Engineer: A tryptophan stands out in this site, on a strand near the end of the target chain, among leucines and prolines. The target is a DUF1579 domain-containing protein from Nonomuraea, possibly just one domain of it, and the binder is a 63-residue minibinder.

Target: MHAGDEFTPPRPDPALRRLDFLVGTWSLTGQFDSTGETGAELRGTATFRWLPGGFFLVHHWSRTFHLDGHLVQDIGYEFYDYIPETDAYRSHFFTNLGGYDETGNKYLGHFDGPELVLIGPVRTTSRPHPDGTITQHTDLPAGPGQWIPWLHTQLHRTG

Starting binder: MSLKEVYLFYVKNLDNDKEPDEKMKKFLEEVKKKYPDDETYIKRVEKALGMFKRMMKVIKKKQ

Predicted starting complex, target first:
């Protein structure tokens, strides 16, 4: 018996508001690290919008790049939420490049100052700037706690 | 040898399935030998290699 309990509808954790800087429509440009790179350039578009209810930020992208002359089109969805028990952000993503298993399509995140850091198979760091752009850096694992640069992108607001 | 070098080798050898897969397997075994008790790092490397392989399979299917 829940003596003294009162029903309160669930509400999104206030920590989710820290993701608001992502909200909008964006154009993407990016470059793979030129050291040992094939010279691939990445271009595309992205949207970030709150799902009604405010529990999930929905990221949708469409981007292209070339690998050894072959065009790759990567289209996907990523859902961000927050885990209050561990004070961690989380994302799950799905892409037309194939179904990732549970171990490969989850990222856990935290803020390091103004930067959102997401860690899964790779590390992605997103930083907002005063001019309204966002820079993102994607790093590959290079040893325990060690990372090397692989890709960097810039997001420019279009809506 | 680094994970980035394995990635670049695979990209440049897309038409040769055996050599890139063997290189990935060898790299993972080297990581397991160097860091045998670091399950977190080993798993992260496995996931990253899997990500590379899935990206390349999409390219091969379109050809």
């Amino acid at each position: 018996m829940h003596a003294g309990d009162e029903f309160t509808p669930p509400r999104p954790d206030p920590a989710l508001r820290r993701l608001d800087f992502l909200v909008g429509t964006w154009s993407l440009t990016g470059q793979f690290d030129s050291t040992g790179e094939t010279g691939a350039e990445l271009r595309g578009t992205a949207t970030f919008r709150w799902l009604p209810g405010g529990f999930f930020l929905v990221h949708h992208w469409s981007r292209t790049f070339h690998l050894d002359g072959h065009l790759v089109q990567d289209i996907g969805y990523e859902f961000y939420d927050y885990i209050p028990e561990t004070d961690a952000y989380r994302s799950h993503f799905f892409t037309n490049l194939g179904g990732y298993d549970e171990t490969g399509n989850k990222y856990l995140g935290h803020f390091d100052g103004p930067e959102l850091v997401l860690i899964g198979p790779v590390r992605t760091t997103s930083r907002p700037h005063p001019d309204g752009t966002i820079t993102q850096h994607t790093d590959l694992p290079a040893g325990p706690g060690q990372w090397i640069p692989w890709l960097h992108t810039q997001l420019h607001r279009t809506g | 040898m680094s994970l980035k070098e394995v990635y670049l080798f695979y990209v440049k050898n897309l038409d040769n399935d055996k050599e890139p897969d063997e290189k990935m397997k060898k790299f993972l075994e080297e990581v397991k030998k160097k860091y045998p008790d670091d399950e977190t790092y080993i798993k992260r490397v496995e996931k990253a290699l899997g990500m590379f392989k899935r990206m390349m399979k999409v390219i091969k299917k379109k050809q």

How do they meet?

Analyst: That tryptophan is the target's W150, and the binder's Y7, M51 and F52 lie against it. The binder's first and third helices supply most of the interface. All structures and binding outcomes here are computed, and none is a measurement.

Engineer: What does K4H+R44Y do to the starting binder?

Analyst: The calculation strongly disfavors it, and no reliable pose remains. K4, in the first helix, lies against the target's D33, L140 and I148, while R44, in the third, meets P121, P141 and W147. Rings may fit poorly where long, flexible, positive side chains sit, but neither mutation can be singled out.

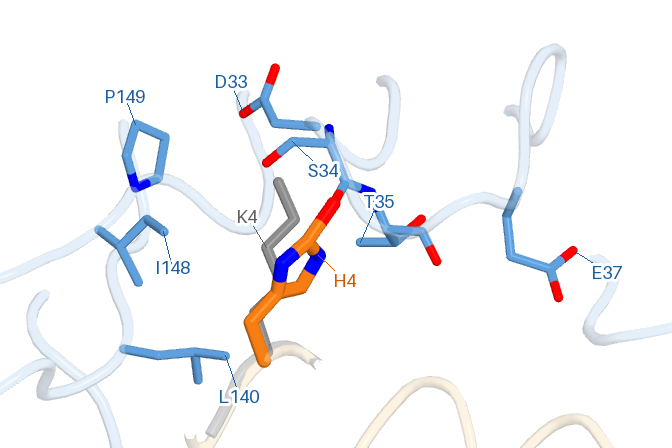
K4H near the target's D33, L140 and I148, with the old side chain gray, the new one orange and target residues blue. Each close-up shows one of several predicted models, with close polar atoms joined by dashes; the text follows the consensus of the predictions, so the two can differ.

Engineer: And K4L+Y41F?

Analyst: This pair is also heavily disfavored, with no trustworthy pose. Leucine removes the charge beside the target's D33. Phenylalanine removes the hydroxyl of Y41, a third-helix residue that hydrogen bonds to the target's G143 backbone. Either loss could matter.

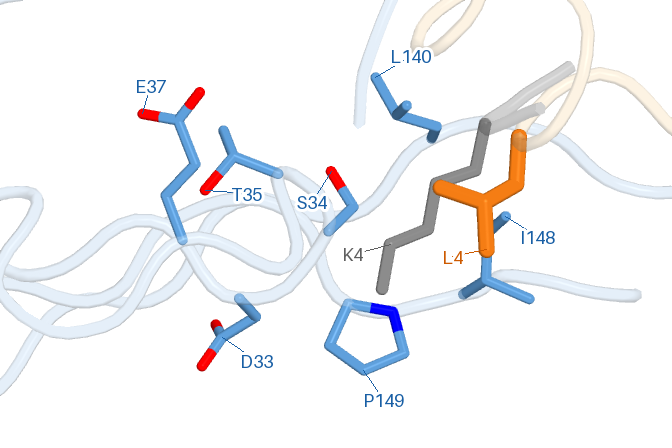
K4L beside the target's D33, L140 and I148.

Engineer: What about D38M, in a binder loop?

Analyst: It is strongly disfavored, and the binder's placement becomes uncertain. D38 only grazes the target's P144, so the contacts don't explain the drop. Aspartate might help shape the loop leading into the third helix.

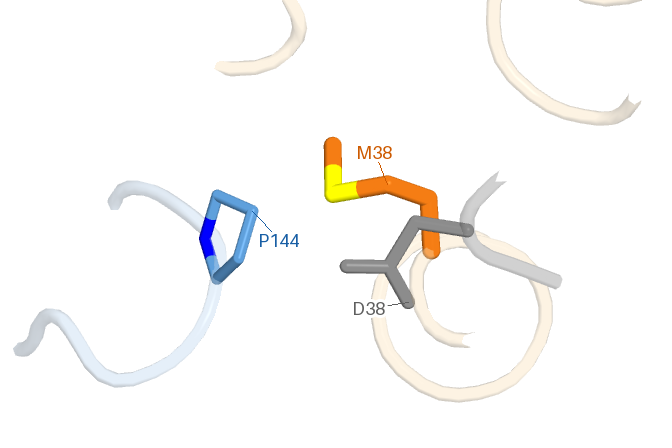
D38M near the target's P144.

Engineer: How does K4F fare?

Analyst: The calculation disfavors it by a wide margin and finds no dependable pose. Phenylalanine might seem suited to the target's L140 and I148, but it is rigid and offers D33 no opposite charge. Hydrophobic bulk alone apparently cannot replace this lysine.

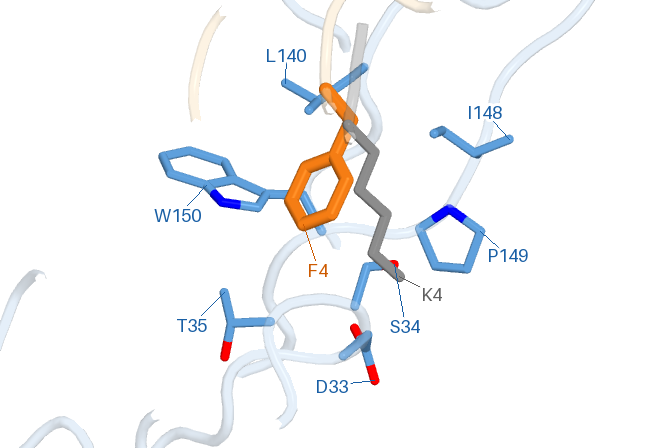
K4F among the target's D33, L140, I148 and W150.

Engineer: What happens with Y41F by itself?

Analyst: It is sharply disfavored, leaving no convincing pose. The ring that rests on the target's G143 and P144 is retained and only the hydroxyl goes, which suggests the hydrogen bond to G143 matters. This mutation could account for the K4L+Y41F result, so leucine at position 4 remains unjudged.

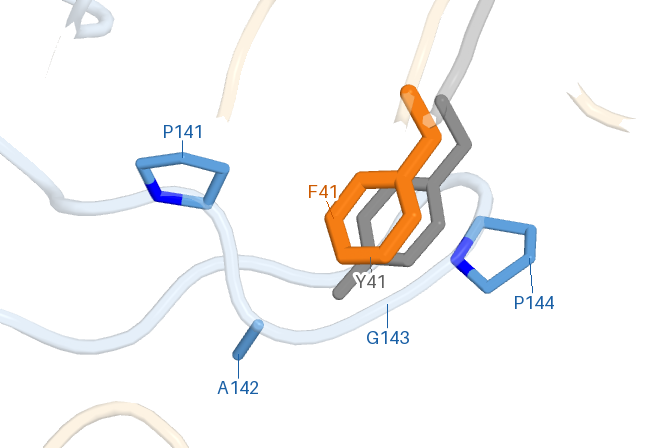
Y41F beside the target's P141, A142, G143 and P144.

Engineer: Where does L8K+L14H land?

Analyst: About level with the start, so the calculation has no preference. In the first helix, L8 rests on the target's G36 and E37, whereas K8 merely brushes T35. In the following loop, L14 hardly reaches the target, but H14 hydrogen bonds to its D68. The binder's K4, R44 and I59 lose touch with L140, P121 and V72, respectively. Gains and losses may cancel, and the pair is not kept.

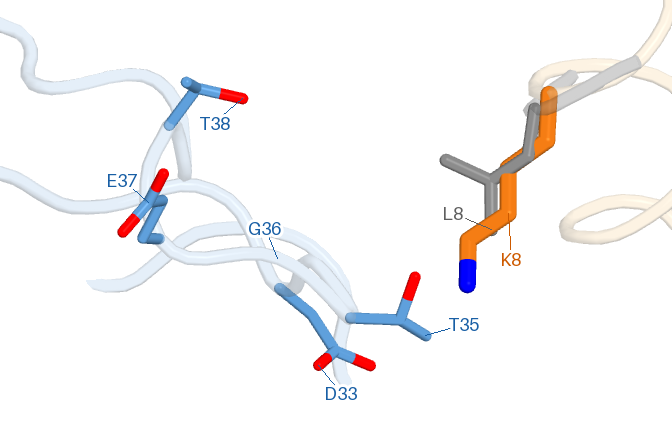
L8K near the target's T35, G36 and E37.

Engineer: What does M55L do in the third helix?

Analyst: The calculation disfavors it. Methionine reaches the target's F65, while leucine meets L67 and V72 instead. Both are hydrophobic, so the longer, unbranched methionine probably fits this patch better.

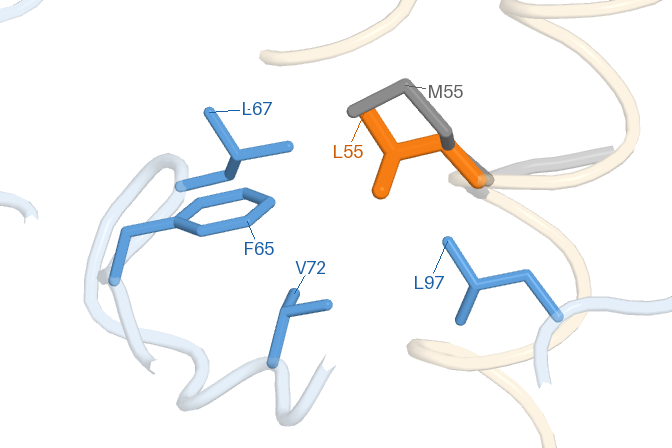
M55L among the target's F65, L67, V72 and L97.

Engineer: And Y41I?

Analyst: Strongly disfavored, with no reliable pose. Isoleucine has neither the ring that lies on the target's G143 and P144 nor a group that can hydrogen bond to that backbone. Together with Y41F, it points to a need for tyrosine's polar tip.

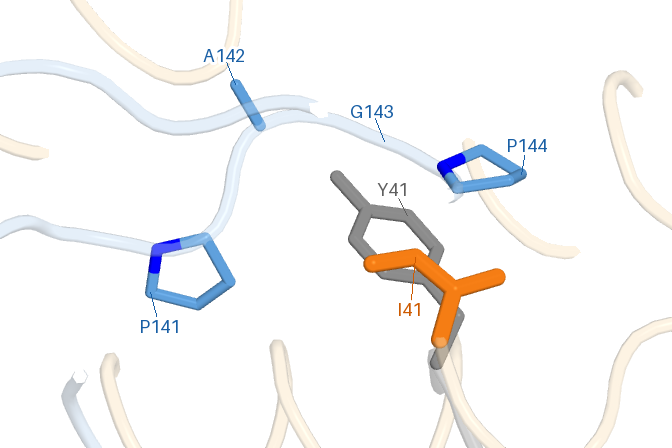
Y41I beside the target's P141, G143 and P144.

Engineer: How is M51E received?

Analyst: It is heavily disfavored, and no pose can be trusted. M51, in the third helix, nestles against the target's V122 and W150. Glutamate would plausibly pay to shed water there, with no positive partner among those residues.

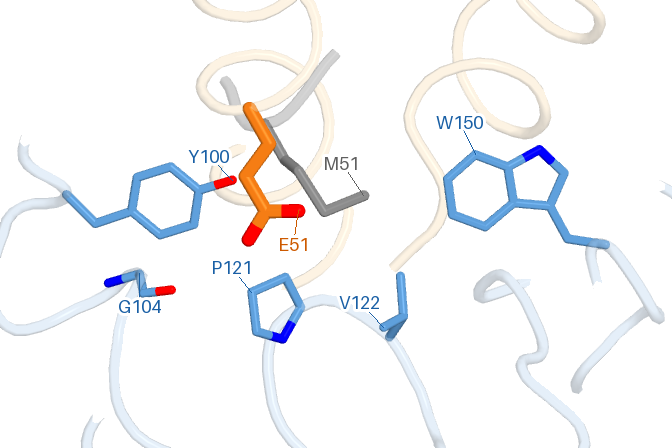
M51E laid onto the earlier design's pose, near the target's P121, V122 and W150.

Engineer: What comes of K4R?

Analyst: The calculation favors it, and it becomes the best design so far. Arginine keeps lysine's contacts with the target's L140 and I148, leaves D33, and hydrogen bonds to the P149 backbone. Its long stem can lie on nonpolar residues while its tip reaches a carbonyl, which likely explains the gain. Elsewhere, the binder's L3 picks up L140, M55 trades F65 for L97, and I59 leaves L67.

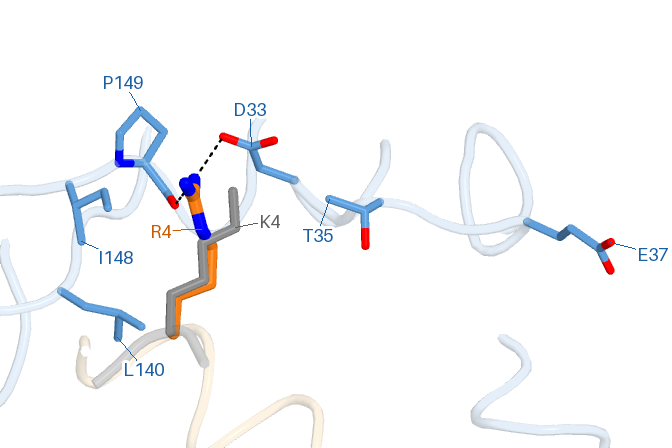
K4R beside the target's L140, I148 and P149.

Engineer: On that design, what does R4K+Y35R do?

Analyst: It is strongly disfavored, with no credible pose. Returning to lysine gives up the arginine that bonds to the target's P149, and Y35R removes a binder loop's ring from P144. The starting design holds a pose with K4, so Y35R is the likelier cause, though it is not tried alone.

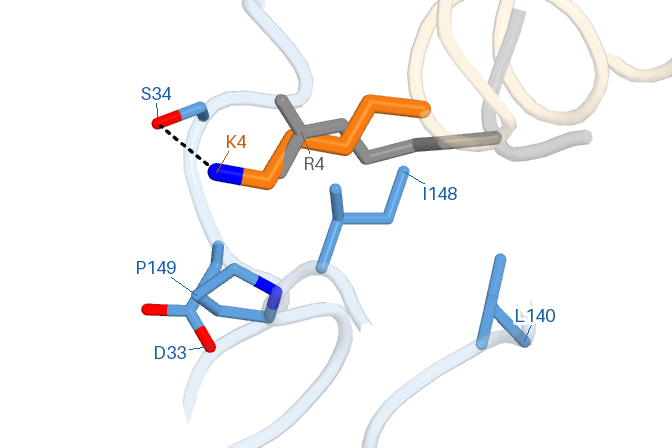
R4K near the target's L140, I148 and P149.

Engineer: What about Q63N, at the binder's C-terminus?

Analyst: The calculation is essentially indifferent. Glutamine and the shorter asparagine both rest against the target's H70, so this end seems to accept either amide. Q63 stays.

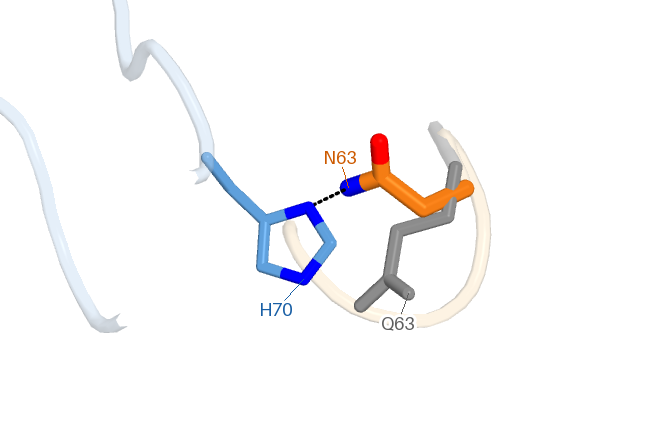
Q63N next to the target's H70.

Engineer: How does Y7L compare with the best design so far?

Analyst: It is favored, and carried forward alongside R4. Tyrosine in this first-helix position touches the target's W150, while leucine touches both W150 and L140. The smaller side chain may let the helix settle more snugly, since R4 now reaches W150 and L8 reaches T35. Meanwhile L3 loses L140, and the binder's M51 moves from V122 and W150 to F93.

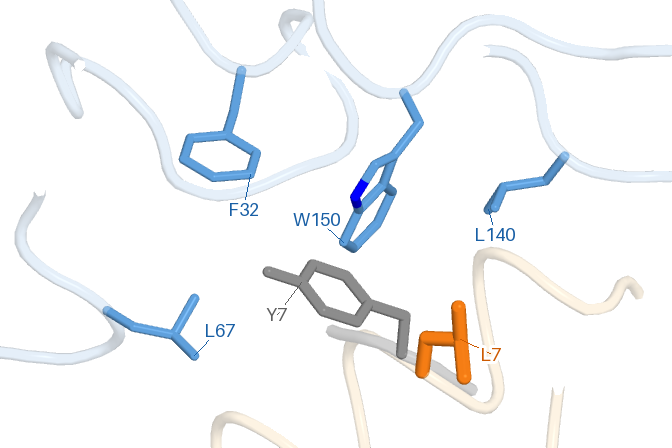
Y7L among the target's F32, L67, L140 and W150.

Engineer: What is the result of R44K+K47L?

Analyst: The calculation comes down hard against the pair, and the pose is unresolved. R44 lies across the target's P121, P141 and W147, where lysine would offer no flat guanidinium group. K47, a helical turn away, touches P121 and hydrogen bonds to T103, which a leucine side chain cannot do. This round doesn't separate the two effects.

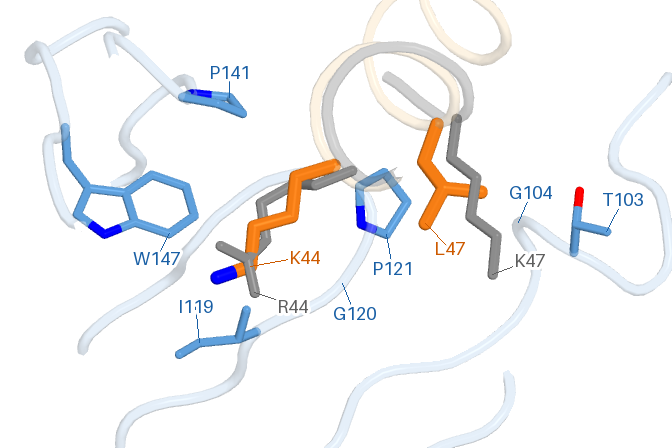
R44K+K47L near the target's T103, P121, P141 and W147.

Engineer: And A48V+M51R, both in the third helix?

Analyst: Together they are favored, giving a new best design so far. Alanine touches the target's P121, and the larger valine reaches P141 as well, perhaps filling space between the prolines. R51 keeps methionine's contact with F93 but loses P121. Unlike glutamate, arginine is long enough that it may pack with its stem and keep its charge exposed. The binder's V11 and K12 gain D68 and D38 gains P144, while M56 leaves L67 and V58 leaves L97. Neither mutation can take the credit alone.

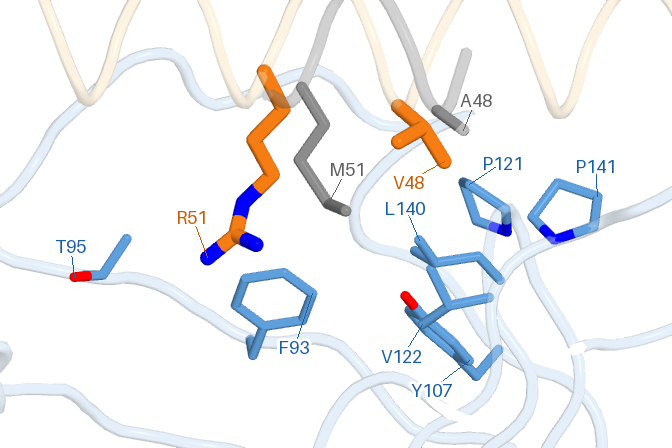
A48V+M51R among the target's F93, P121, V122 and P141.

Engineer: What does R44K do alone on that design?

Analyst: It is strongly disfavored, and no dependable pose emerges. R44 here hydrogen bonds to the target's G120 backbone while lying on P121, P141 and W147. Lysine keeps the charge, so arginine's shape and hydrogen bonding seem to be what count. That also leaves K47L's part in the earlier pair unknown.

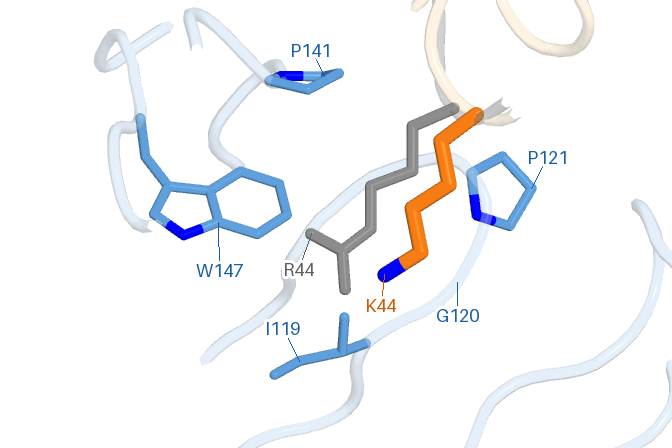
R44K near the target's G120, P121, P141 and W147.

Engineer: Which design comes out best overall?

Analyst: The one carrying K4R+Y7L+A48V+M51R. The calculation favors it far above the start and models its interface with confidence.

Final binder: MSLREVLLFYVKNLDNDKEPDEKMKKFLEEVKKKYPDDETYIKRVEKVLGRFKRMMKVIKKKQ

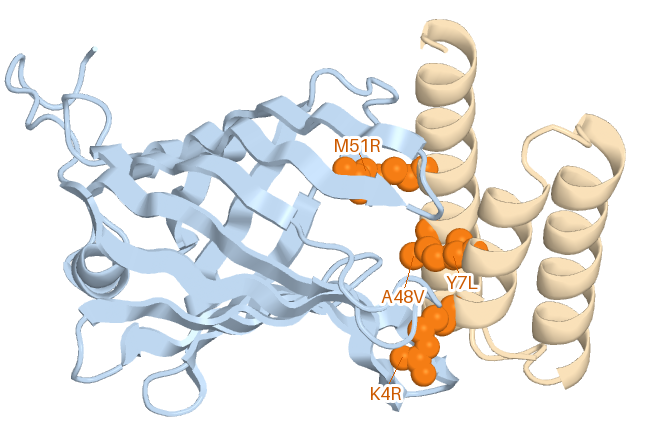
The whole final complex, with the target pale blue, the binder pale orange and side chains that differ from the start as orange spheres.

Engineer: So what does this target want from a binder?

Analyst: The predictions favor side chains that cover nonpolar surface while hydrogen bonding to the target's backbone: the binder's R4 to P149, Y41 to G143 and R44 to G120. They favor leucine at binder position 7, against the target's L140 and W150, and valine at 48 together with arginine at 51, against P121, P141 and F93. In the final model, the binder's F52 also covers L67 and W150, and K47 forms a salt bridge with D101, though neither is tested alone.

The predictions argue against phenylalanine at binder position 4, methionine at 38, phenylalanine or isoleucine at 41, lysine at 44, glutamate at 51 and leucine at 55. Position 63 accepts either amide, but at 41 and 44 even the closest chemical substitute is predicted to bind far worse.